# A nanobody against a bacterial DUF1415 domain-containing protein

The target, a bacterial DUF1415 domain-containing protein or one domain of it: MEADQIIAQTKSWVKDIVIGLNFCPFANKEFINETIRYVVDDSDDFEINLTTFLTELHFLDKSEFETSLLIFPESYSDFQDYLDLVDTANDILLEFGYEGVYQIASFHPEYRFEHTKKEDAANYTNRSPYPMLHIIREASLEKAISSYENVDKIPENNEKLAREKGIKFFETILQNIKKQ

The starting nanobody: QVQLVESGGGSVQAGGSLRLSCVASGDIDSISVMGWFRQAPGKEREGVAALRLRRGITYYADSVKGRFTVSLDNAKNTVYLQMNSLKPEDTALYYCAARGYGSGSGYTPESMNYWGQGTQVTVSA

Here is the predicted structure of the unmutated complex.
Amino acid sequence: MEADQIIAQTKSWVKDIVIGLNFCPFANKEFINETIRYVVDDSDDFEINLTTFLTELHFLDKSEFETSLLIFPESYSDFQDYLDLVDTANDILLEFGYEGVYQIASFHPEYRFEHTKKEDAANYTNRSPYPMLHIIREASLEKAISSYENVDKIPENNEKLAREKGIKFFETILQNIKKQ
Amino acid sequence: QVQLVESGGGSVQAGGSLRLSCVASGDIDSISVMGWFRQAPGKEREGVAALRLRRGITYYADSVKGRFTVSLDNAKNTVYLQMNSLKPEDTALYYCAARGYGSGSGYTPESMNYWGQGTQVTVSA
Repeated sequence: MEADQIIAQTKSWVKDIVIGLNFCPFANKEFINETIRYVVDDSDDFEINLTTFLTELHFLDKSEFETSLLIFPESYSDFQDYLDLVDTANDILLEFGYEGVYQIASFHPEYRFEHTKKEDAANYTNRSPYPMLHIIREASLEKAISSYENVDKIPENNEKLAREKGIKFFETILQNIKKQ
Repeated sequence: QVQLVESGGGSVQAGGSLRLSCVASGDIDSISVMGWFRQAPGKEREGVAALRLRRGITYYADSVKGRFTVSLDNAKNTVYLQMNSLKPEDTALYYCAARGYGSGSGYTPESMNYWGQGTQVTVSA
């Protein structure tokens, strides 16, 4: 599958689910302004995937892009394998002095919150078309949070809305996205 | 729930060797990292060596690189620390530690969820 198709599918997910259901109230501005960087890493080599991640951190240091989505269409289908990638990427943040500068948000097709069962519709707040790492600027997040009331309620409200919509709602949208 | 039991500590002369063992039991499929830490009298606990279990990636403190080797026996759920060319400054209480997926980063004491009771290593001049 071509990188452009994967990016188009990811943009559809951001628009229709993340923004469309207001799972991230701060995402619409970045989506409209085209300040989200989409990077496809189709390698199945763990060291190459980590190099891509580190390179993206260095790129963001010198870039006007607000944030990056690093997409792994050919690897990390196993959720524990994906979590190992996330943990290792966080180790890289520490090692290279990026703690407090960037943070990672996790998205995966089989995402499961620790407090939920696999079948809980709440998990769809973080179930993406592909395994991916969302690289977020700490400074941008702090700025966005300072102007938003009830930030602490966002995860709870998202889980509630996802459960109200139900699994079938999300499965239909995600299936349509993957057909395009 | 994971339990860690260390063994293999003891006394040796400088230049000698020891092999530490850590047997893991309980919910071991949930564990992503196992490693070795040490604490000398009057000092803070520090990382010595660690292993990411799924991919076999190793970490070593600079003070032990080339002398210590961490390894895993999956069949026995046991992590080993082979300590060669031991020095008096390696004298410490050695702990096995572990953490689960998504529960921390780095190889510091603060990043670990489970700890053994420790095994004493004493290296005489």

The site is mostly helical and strongly acidic. The target presents Asp81, Asp84, Asp87 and Asp91 along a helical stretch, with Asp78 in the preceding loop and hydrophobic surface at Phe46, Leu83 and Leu94.

The starting nanobody forms salt bridges to these aspartates through Arg52, Arg54 and Arg55 in CDR2 and Arg99 in CDR3. Its Ile57 rests against target Phe46, and its Tyr101 lies on the helix. Numbering is sequential along each chain, not by an antibody scheme.

All structures and binding effects here are computed, not measured. Each step makes substitutions in the baseline, the best nanobody so far, and is ranked against it.

## Step 1: Tyr101→Ala

Tyr101→Ala ranks worse. The tyrosine lies across target Gln80, Leu83 and Asp84, and with alanine the nanobody cannot be placed reliably. A methyl group probably covers too little of the surface that the ring occupies.

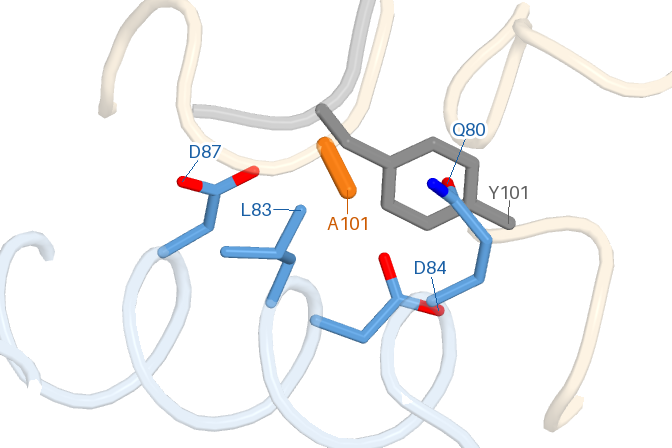
Tyr101→Ala, with the old side chain in gray, the new one in orange, and target Gln80, Leu83, Asp84 and Asp87 in blue. Throughout, dashed lines are the polar contacts of just the one model drawn; the text goes by what most predictions agree on, which may be fewer bonds.

## Step 2: Gly104→Leu

Gly104→Leu ranks better and becomes the baseline. The glycine only grazes target Asp87, and the leucine has no consistent partner, but contacts change elsewhere. Binder Ser32 gains a hydrogen bond and Arg99 a salt bridge to target Asp87, while binder Arg52 settles against target Thr88.

In exchange, binder Arg55 loses its salt bridge to target Asp81, Tyr101 its packing against target Gln80, and Gly102 its backbone hydrogen bond to target Asp87. Replacing a flexible glycine may steer CDR3 toward a more favorable shape.

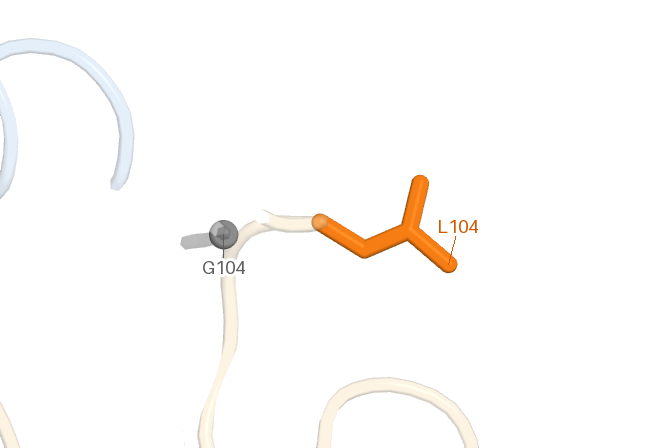
Gly104→Leu, with no target residue close enough to draw.

## Step 3: Gly102→Asn

With Gly102→Asn the design ranks worse. The glycine has only a glancing contact with target Asp87, the asparagine finds no lasting partner, and binder Tyr101 loses its packing against that aspartate. The loop may need glycine's backbone freedom to seat the adjacent ring.

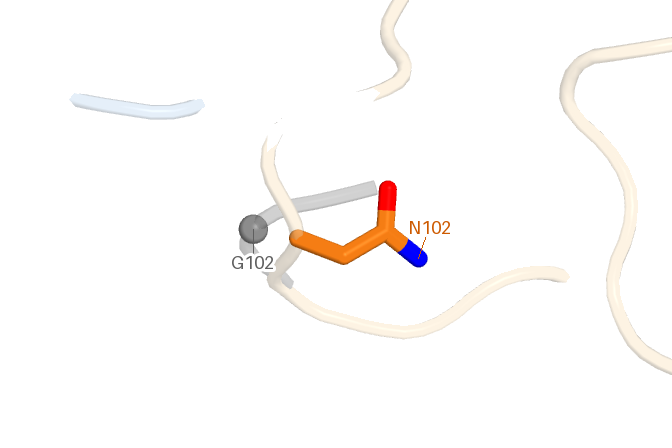
Gly102→Asn, with no target residue within drawing range.

## Step 4: Asp29→Phe/Leu53→Pro/Tyr107→Phe

Asp29→Phe/Leu53→Pro/Tyr107→Phe ranks better, and all three substitutions enter the baseline. Binder position 29 brushes target Gln80 before and after, and position 53 has no stable contact in either form. Phe107, lacking the hydroxyl, gives up the tyrosine's hydrogen bond and packing with target Asp91.

Elsewhere, binder Tyr101 gains a hydrogen bond to target Asp84, and binder Arg54 loses its packing against target Asp81. Removing a negative charge near an acidic site could help, but this step cannot apportion the credit.

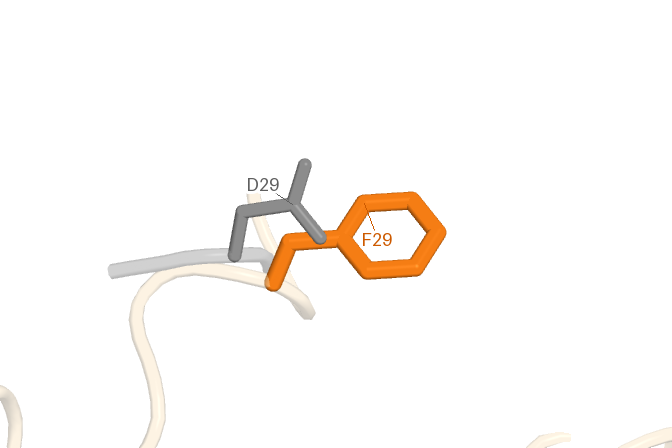
Asp29→Phe, with no target residue near enough to show.

## Step 5: Pro53→Val

Pro53→Val ranks worse, so proline stays. Neither residue engages the target consistently, yet binder Tyr101 loses its hydrogen bond to target Asp84 and binder Ser105 comes away from target Leu94. Proline's restricted backbone may hold CDR2 in a shape that supports the wider interface.

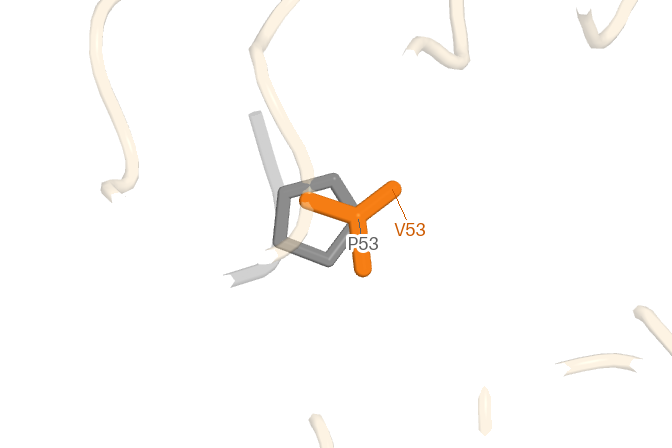
Pro53→Val, with the target too distant to draw.

## Step 6: Ser32→Gln

The Ser32→Gln variant ranks far worse. This CDR1 serine sits against target Asp87 and hydrogen-bonds to it, whereas glutamine yields no dependable model of the complex. Glutamine can also donate a hydrogen bond, so its extra length is the likelier problem.

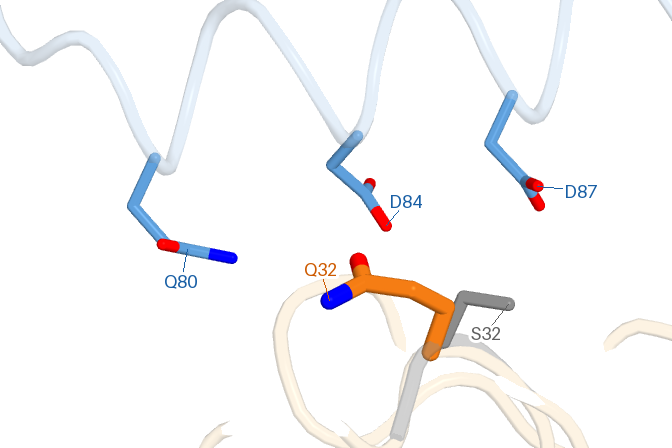
Ser32→Gln laid onto the earlier design's pose, beside target Gln80, Asp84 and Asp87.

## Step 7: Tyr101→Arg

Tyr101→Arg ranks far worse. The baseline tyrosine covers target Leu83, Asp84 and Asp87 and hydrogen-bonds to Asp84. With arginine, the nanobody's position becomes uncertain despite the complementary charge. Taken with the alanine result, this suggests that the patch suits a broad ring, for which charge is no replacement.

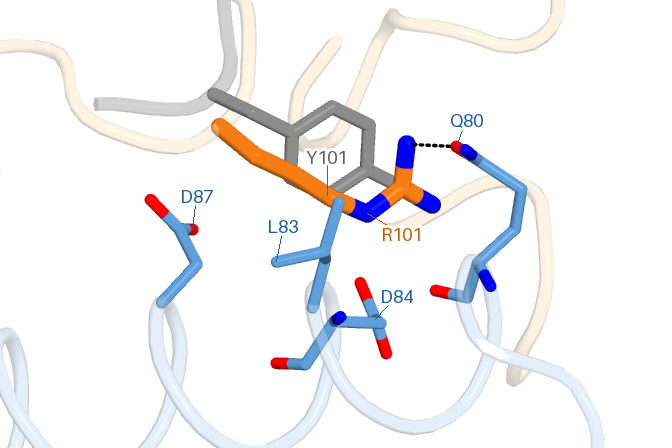
Tyr101→Arg near target Gln80, Leu83, Asp84 and Asp87.

## Step 8: Arg52→Ile

Arg52→Ile gives a far worse ranking. The arginine forms salt bridges with target Asp87 and Asp91, hydrogen-bonds to target Thr88 and lies against the helix. No convincing complex emerges with isoleucine, presumably because a short, nonpolar side chain cannot sustain that polar network.

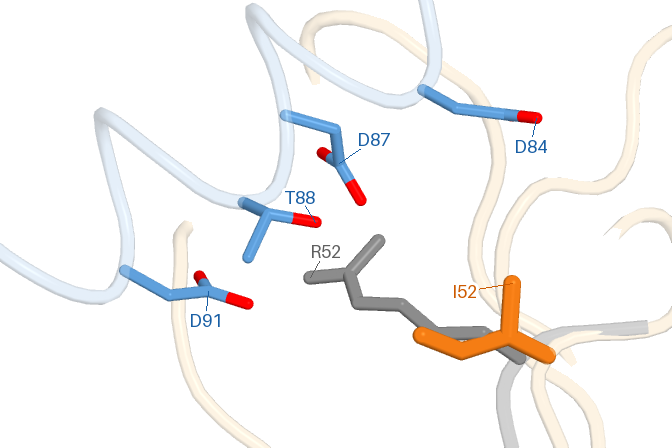
Arg52→Ile facing target Asp84, Asp87, Thr88 and Asp91.

## Step 9: Arg55→Glu

The charge reversal Arg55→Glu ranks far worse. Arginine both leans on target Phe46 and forms a salt bridge with target Asp84. The variant has no well-defined placement, so repulsion between glutamate and the nearby aspartates remains an inference, though a natural one.

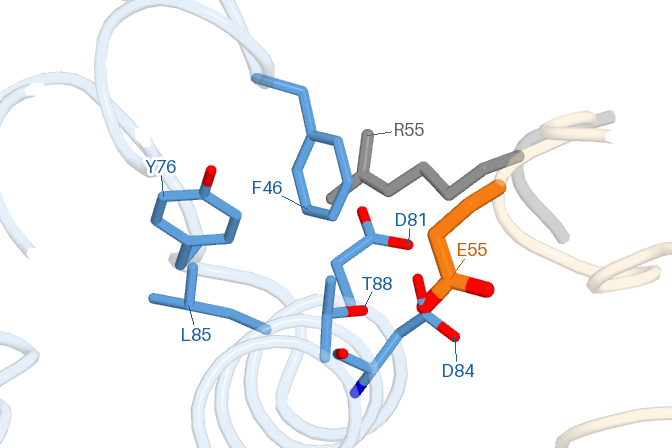
Arg55→Glu laid onto the earlier design's pose, with target residues including Phe46, Asp81 and Asp84.

## Step 10: Ile57→Leu/Tyr101→Phe/Ser105→Leu

Together, Ile57→Leu/Tyr101→Phe/Ser105→Leu rank far worse. In the baseline, binder Ile57 meets target Phe46, Tyr101 hydrogen-bonds to target Asp84, and Ser105 touches target Leu94. The substitutions respectively alter branching, remove a hydroxyl and add bulk. The resulting complex is too uncertain to read, and any of them could be responsible.

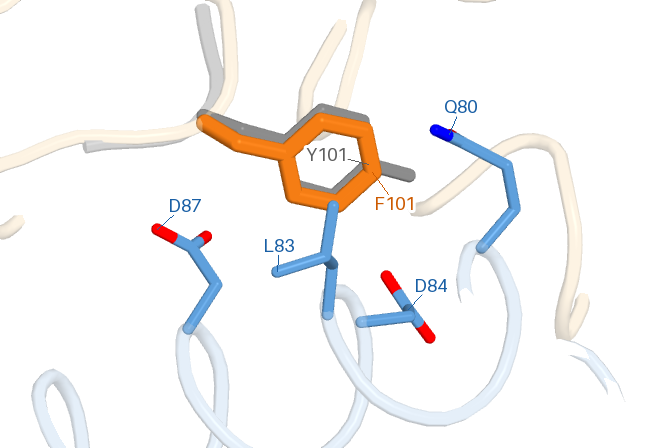
Tyr101→Phe beside target Gln80, Leu83, Asp84 and Asp87.

## Step 11: Phe29→Ser/Ile57→Ser/Ser105→Thr

Phe29→Ser/Ile57→Ser/Ser105→Thr ranks far worse. Binder position 29 still only skims target Gln80, Ser57 loses the isoleucine's contact with target Phe46, and Thr105 meets target Asn90 instead of Leu94. Binder Arg54 regains its packing against target Asp81. Losing contact with the target's hydrophobic residues is a plausible cost, but no substitution is tested alone.

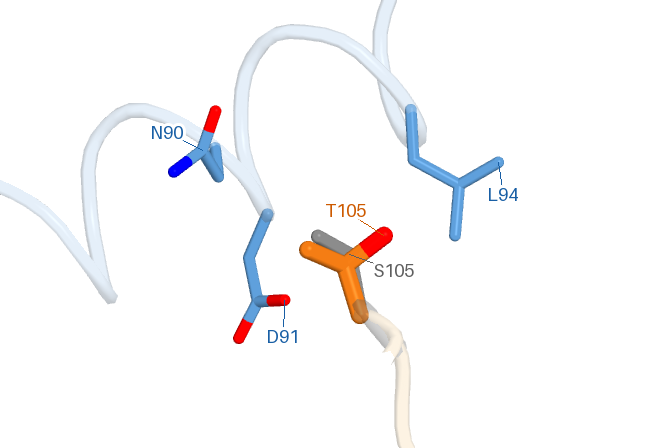
Ser105→Thr near target Asn90, Asp91 and Leu94.

## Step 12: Ser32→Lys

With Ser32→Lys the ranking is far worse. Lysine could in principle replace the serine's hydrogen bond to target Asp87 with a salt bridge, but no reliable binding mode is predicted. As with glutamine, the space seems too tight for a long side chain.

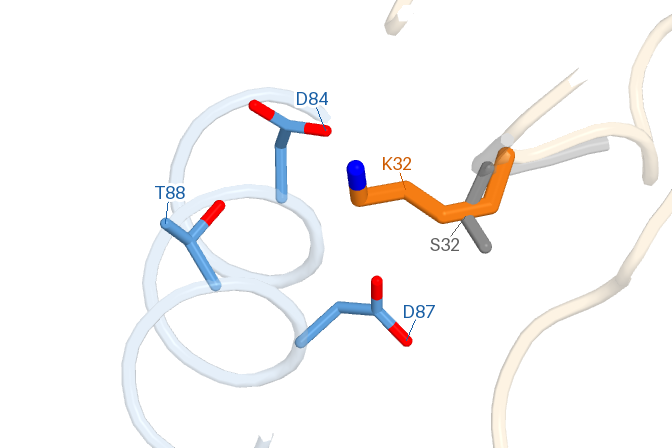
Ser32→Lys laid onto the earlier design's pose, beside target Asp84, Asp87 and Thr88.

## Step 13: Gly100→Ala

Gly100→Ala ranks better and is carried forward. Both residues make only marginal contact with target Asp87, so the contacts do not explain the gain. The added methyl may steady the backbone next to binder Tyr101.

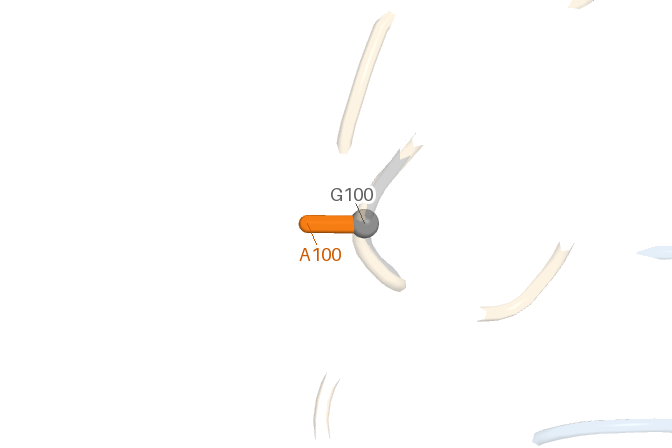
Gly100→Ala, with no target residue close enough to appear.

## Step 14: Phe29→Asp

Phe29→Asp, which restores the starting residue, ranks far worse. In the current baseline, the backbone at position 29 hydrogen-bonds to target Gln80. Aspartate keeps that bond, but the nanobody shifts. Its Ser30 gains a backbone hydrogen bond to target Gln80, while its Ser32 loses both packing and hydrogen bond with target Asp87. Binder Arg52 moves against target Leu83 and Asp84 and loses its hydrogen bond to target Thr88.

This isolates one substitution from step 4 and favors phenylalanine over aspartate in the present background. The cause could be repulsion from the acidic site, loss of the ring's influence on CDR1, or both.

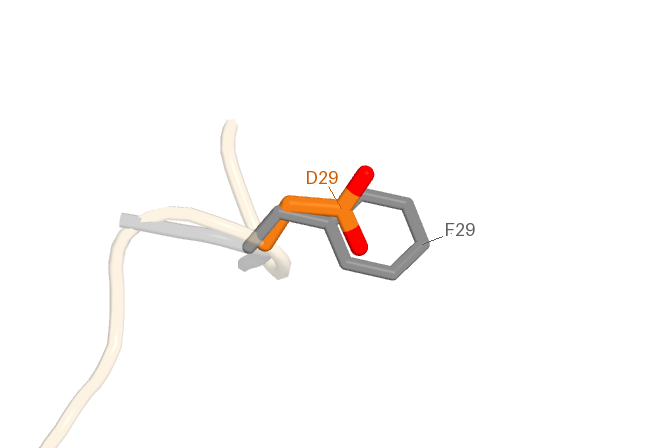
Phe29→Asp, with the old binder laid onto the new pose and no target residue near enough to draw.

## Step 15: Gly106→Leu

The design with Gly106→Leu ranks far worse. The glycine's backbone hydrogen-bonds to target Asp91, and leucine leaves the docking unresolved. A bulky side chain probably blocks that close approach or distorts the loop.

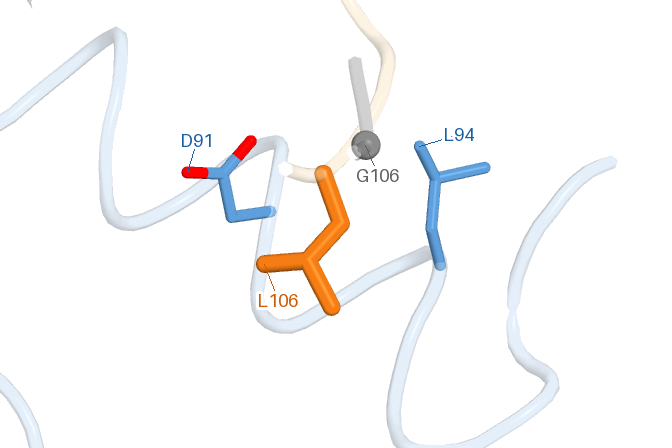
Gly106→Leu beside target Asp91 and Leu94.

## Step 16: Ile31→Leu/Thr108→Lys/Ser111→Asn

Ile31→Leu/Thr108→Lys/Ser111→Asn ranks far worse. None of the original residues has a persistent target contact, and the variant cannot be positioned with confidence. The contacts offer no explanation, though a change in loop conformation is possible.

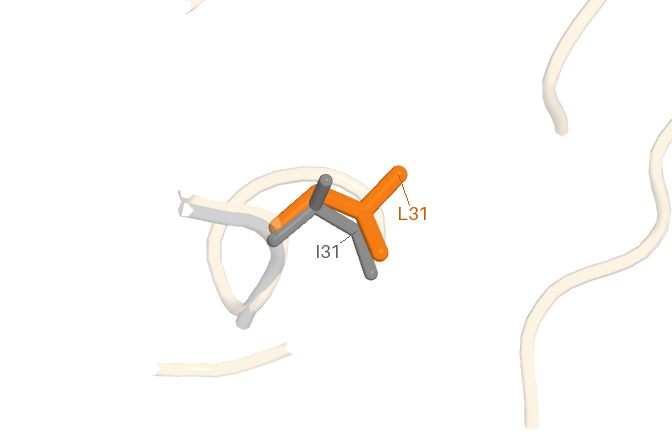
Ile31→Leu laid onto the earlier design's pose, with no target residue within drawing range.

## The final design: Asp29→Phe/Leu53→Pro/Gly100→Ala/Gly104→Leu/Tyr107→Phe

The best design is the baseline from step 13: QVQLVESGGGSVQAGGSLRLSCVASGDIFSISVMGWFRQAPGKEREGVAALRPRRGITYYADSVKGRFTVSLDNAKNTVYLQMNSLKPEDTALYYCAARAYGSLSGFTPESMNYWGQGTQVTVSA

It combines steps 2, 4 and 13, ranks far better than the start and has a confidently predicted interface. Among its substituted residues, only Phe29 holds a steady target contact, and that is through its backbone. The gains therefore appear largely indirect.

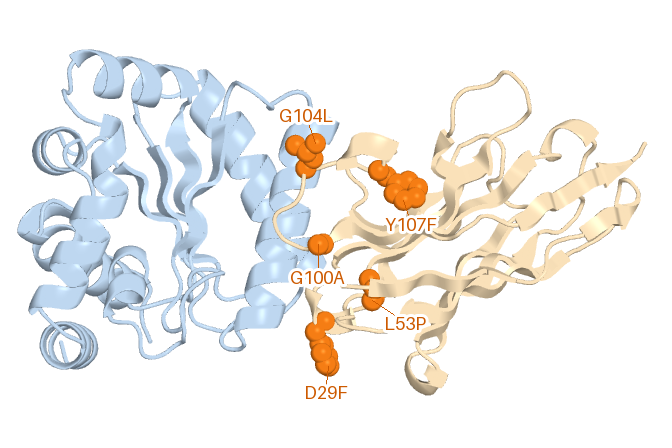
The final complex, with the target in pale blue, the binder in pale orange and the side chains that differ from the start as orange spheres.

## What this target wants from a binder

The predictions favor arginines placed along the acidic surface. Binder Arg52 pairs with target Asp84, Asp87 and Asp91, Arg54 with target Asp78 and Asp81, Arg55 with target Asp84, and Arg99 with target Asp87 and Asp91. Substitutions support the roles of Arg52 and Arg55, while those of Arg54 and Arg99 rest on modelled contacts alone.

Around these charges, the preferred binder has a tyrosine at 101 lying on the helix, a small hydrogen-bonding residue at 32 against target Asp87, and a glycine at 106 whose backbone reaches target Asp91. Binder Ile57 and Ser105 meet target Phe46 and Leu94, although both are varied only in combinations. In the supporting loops, the predictions favor Phe29, Pro53, Ala100, Gly102 and Leu104.

They disfavor acidic residues at binder positions 29 and 55, long side chains at 32, a nonpolar replacement for Arg52, loss of the ring at 101 and bulk at 106. Even on this acidic target, positive charge seems to help only where it fits, since lysine at 32 and arginine at 101 both rank far worse than the neutral residues they replace.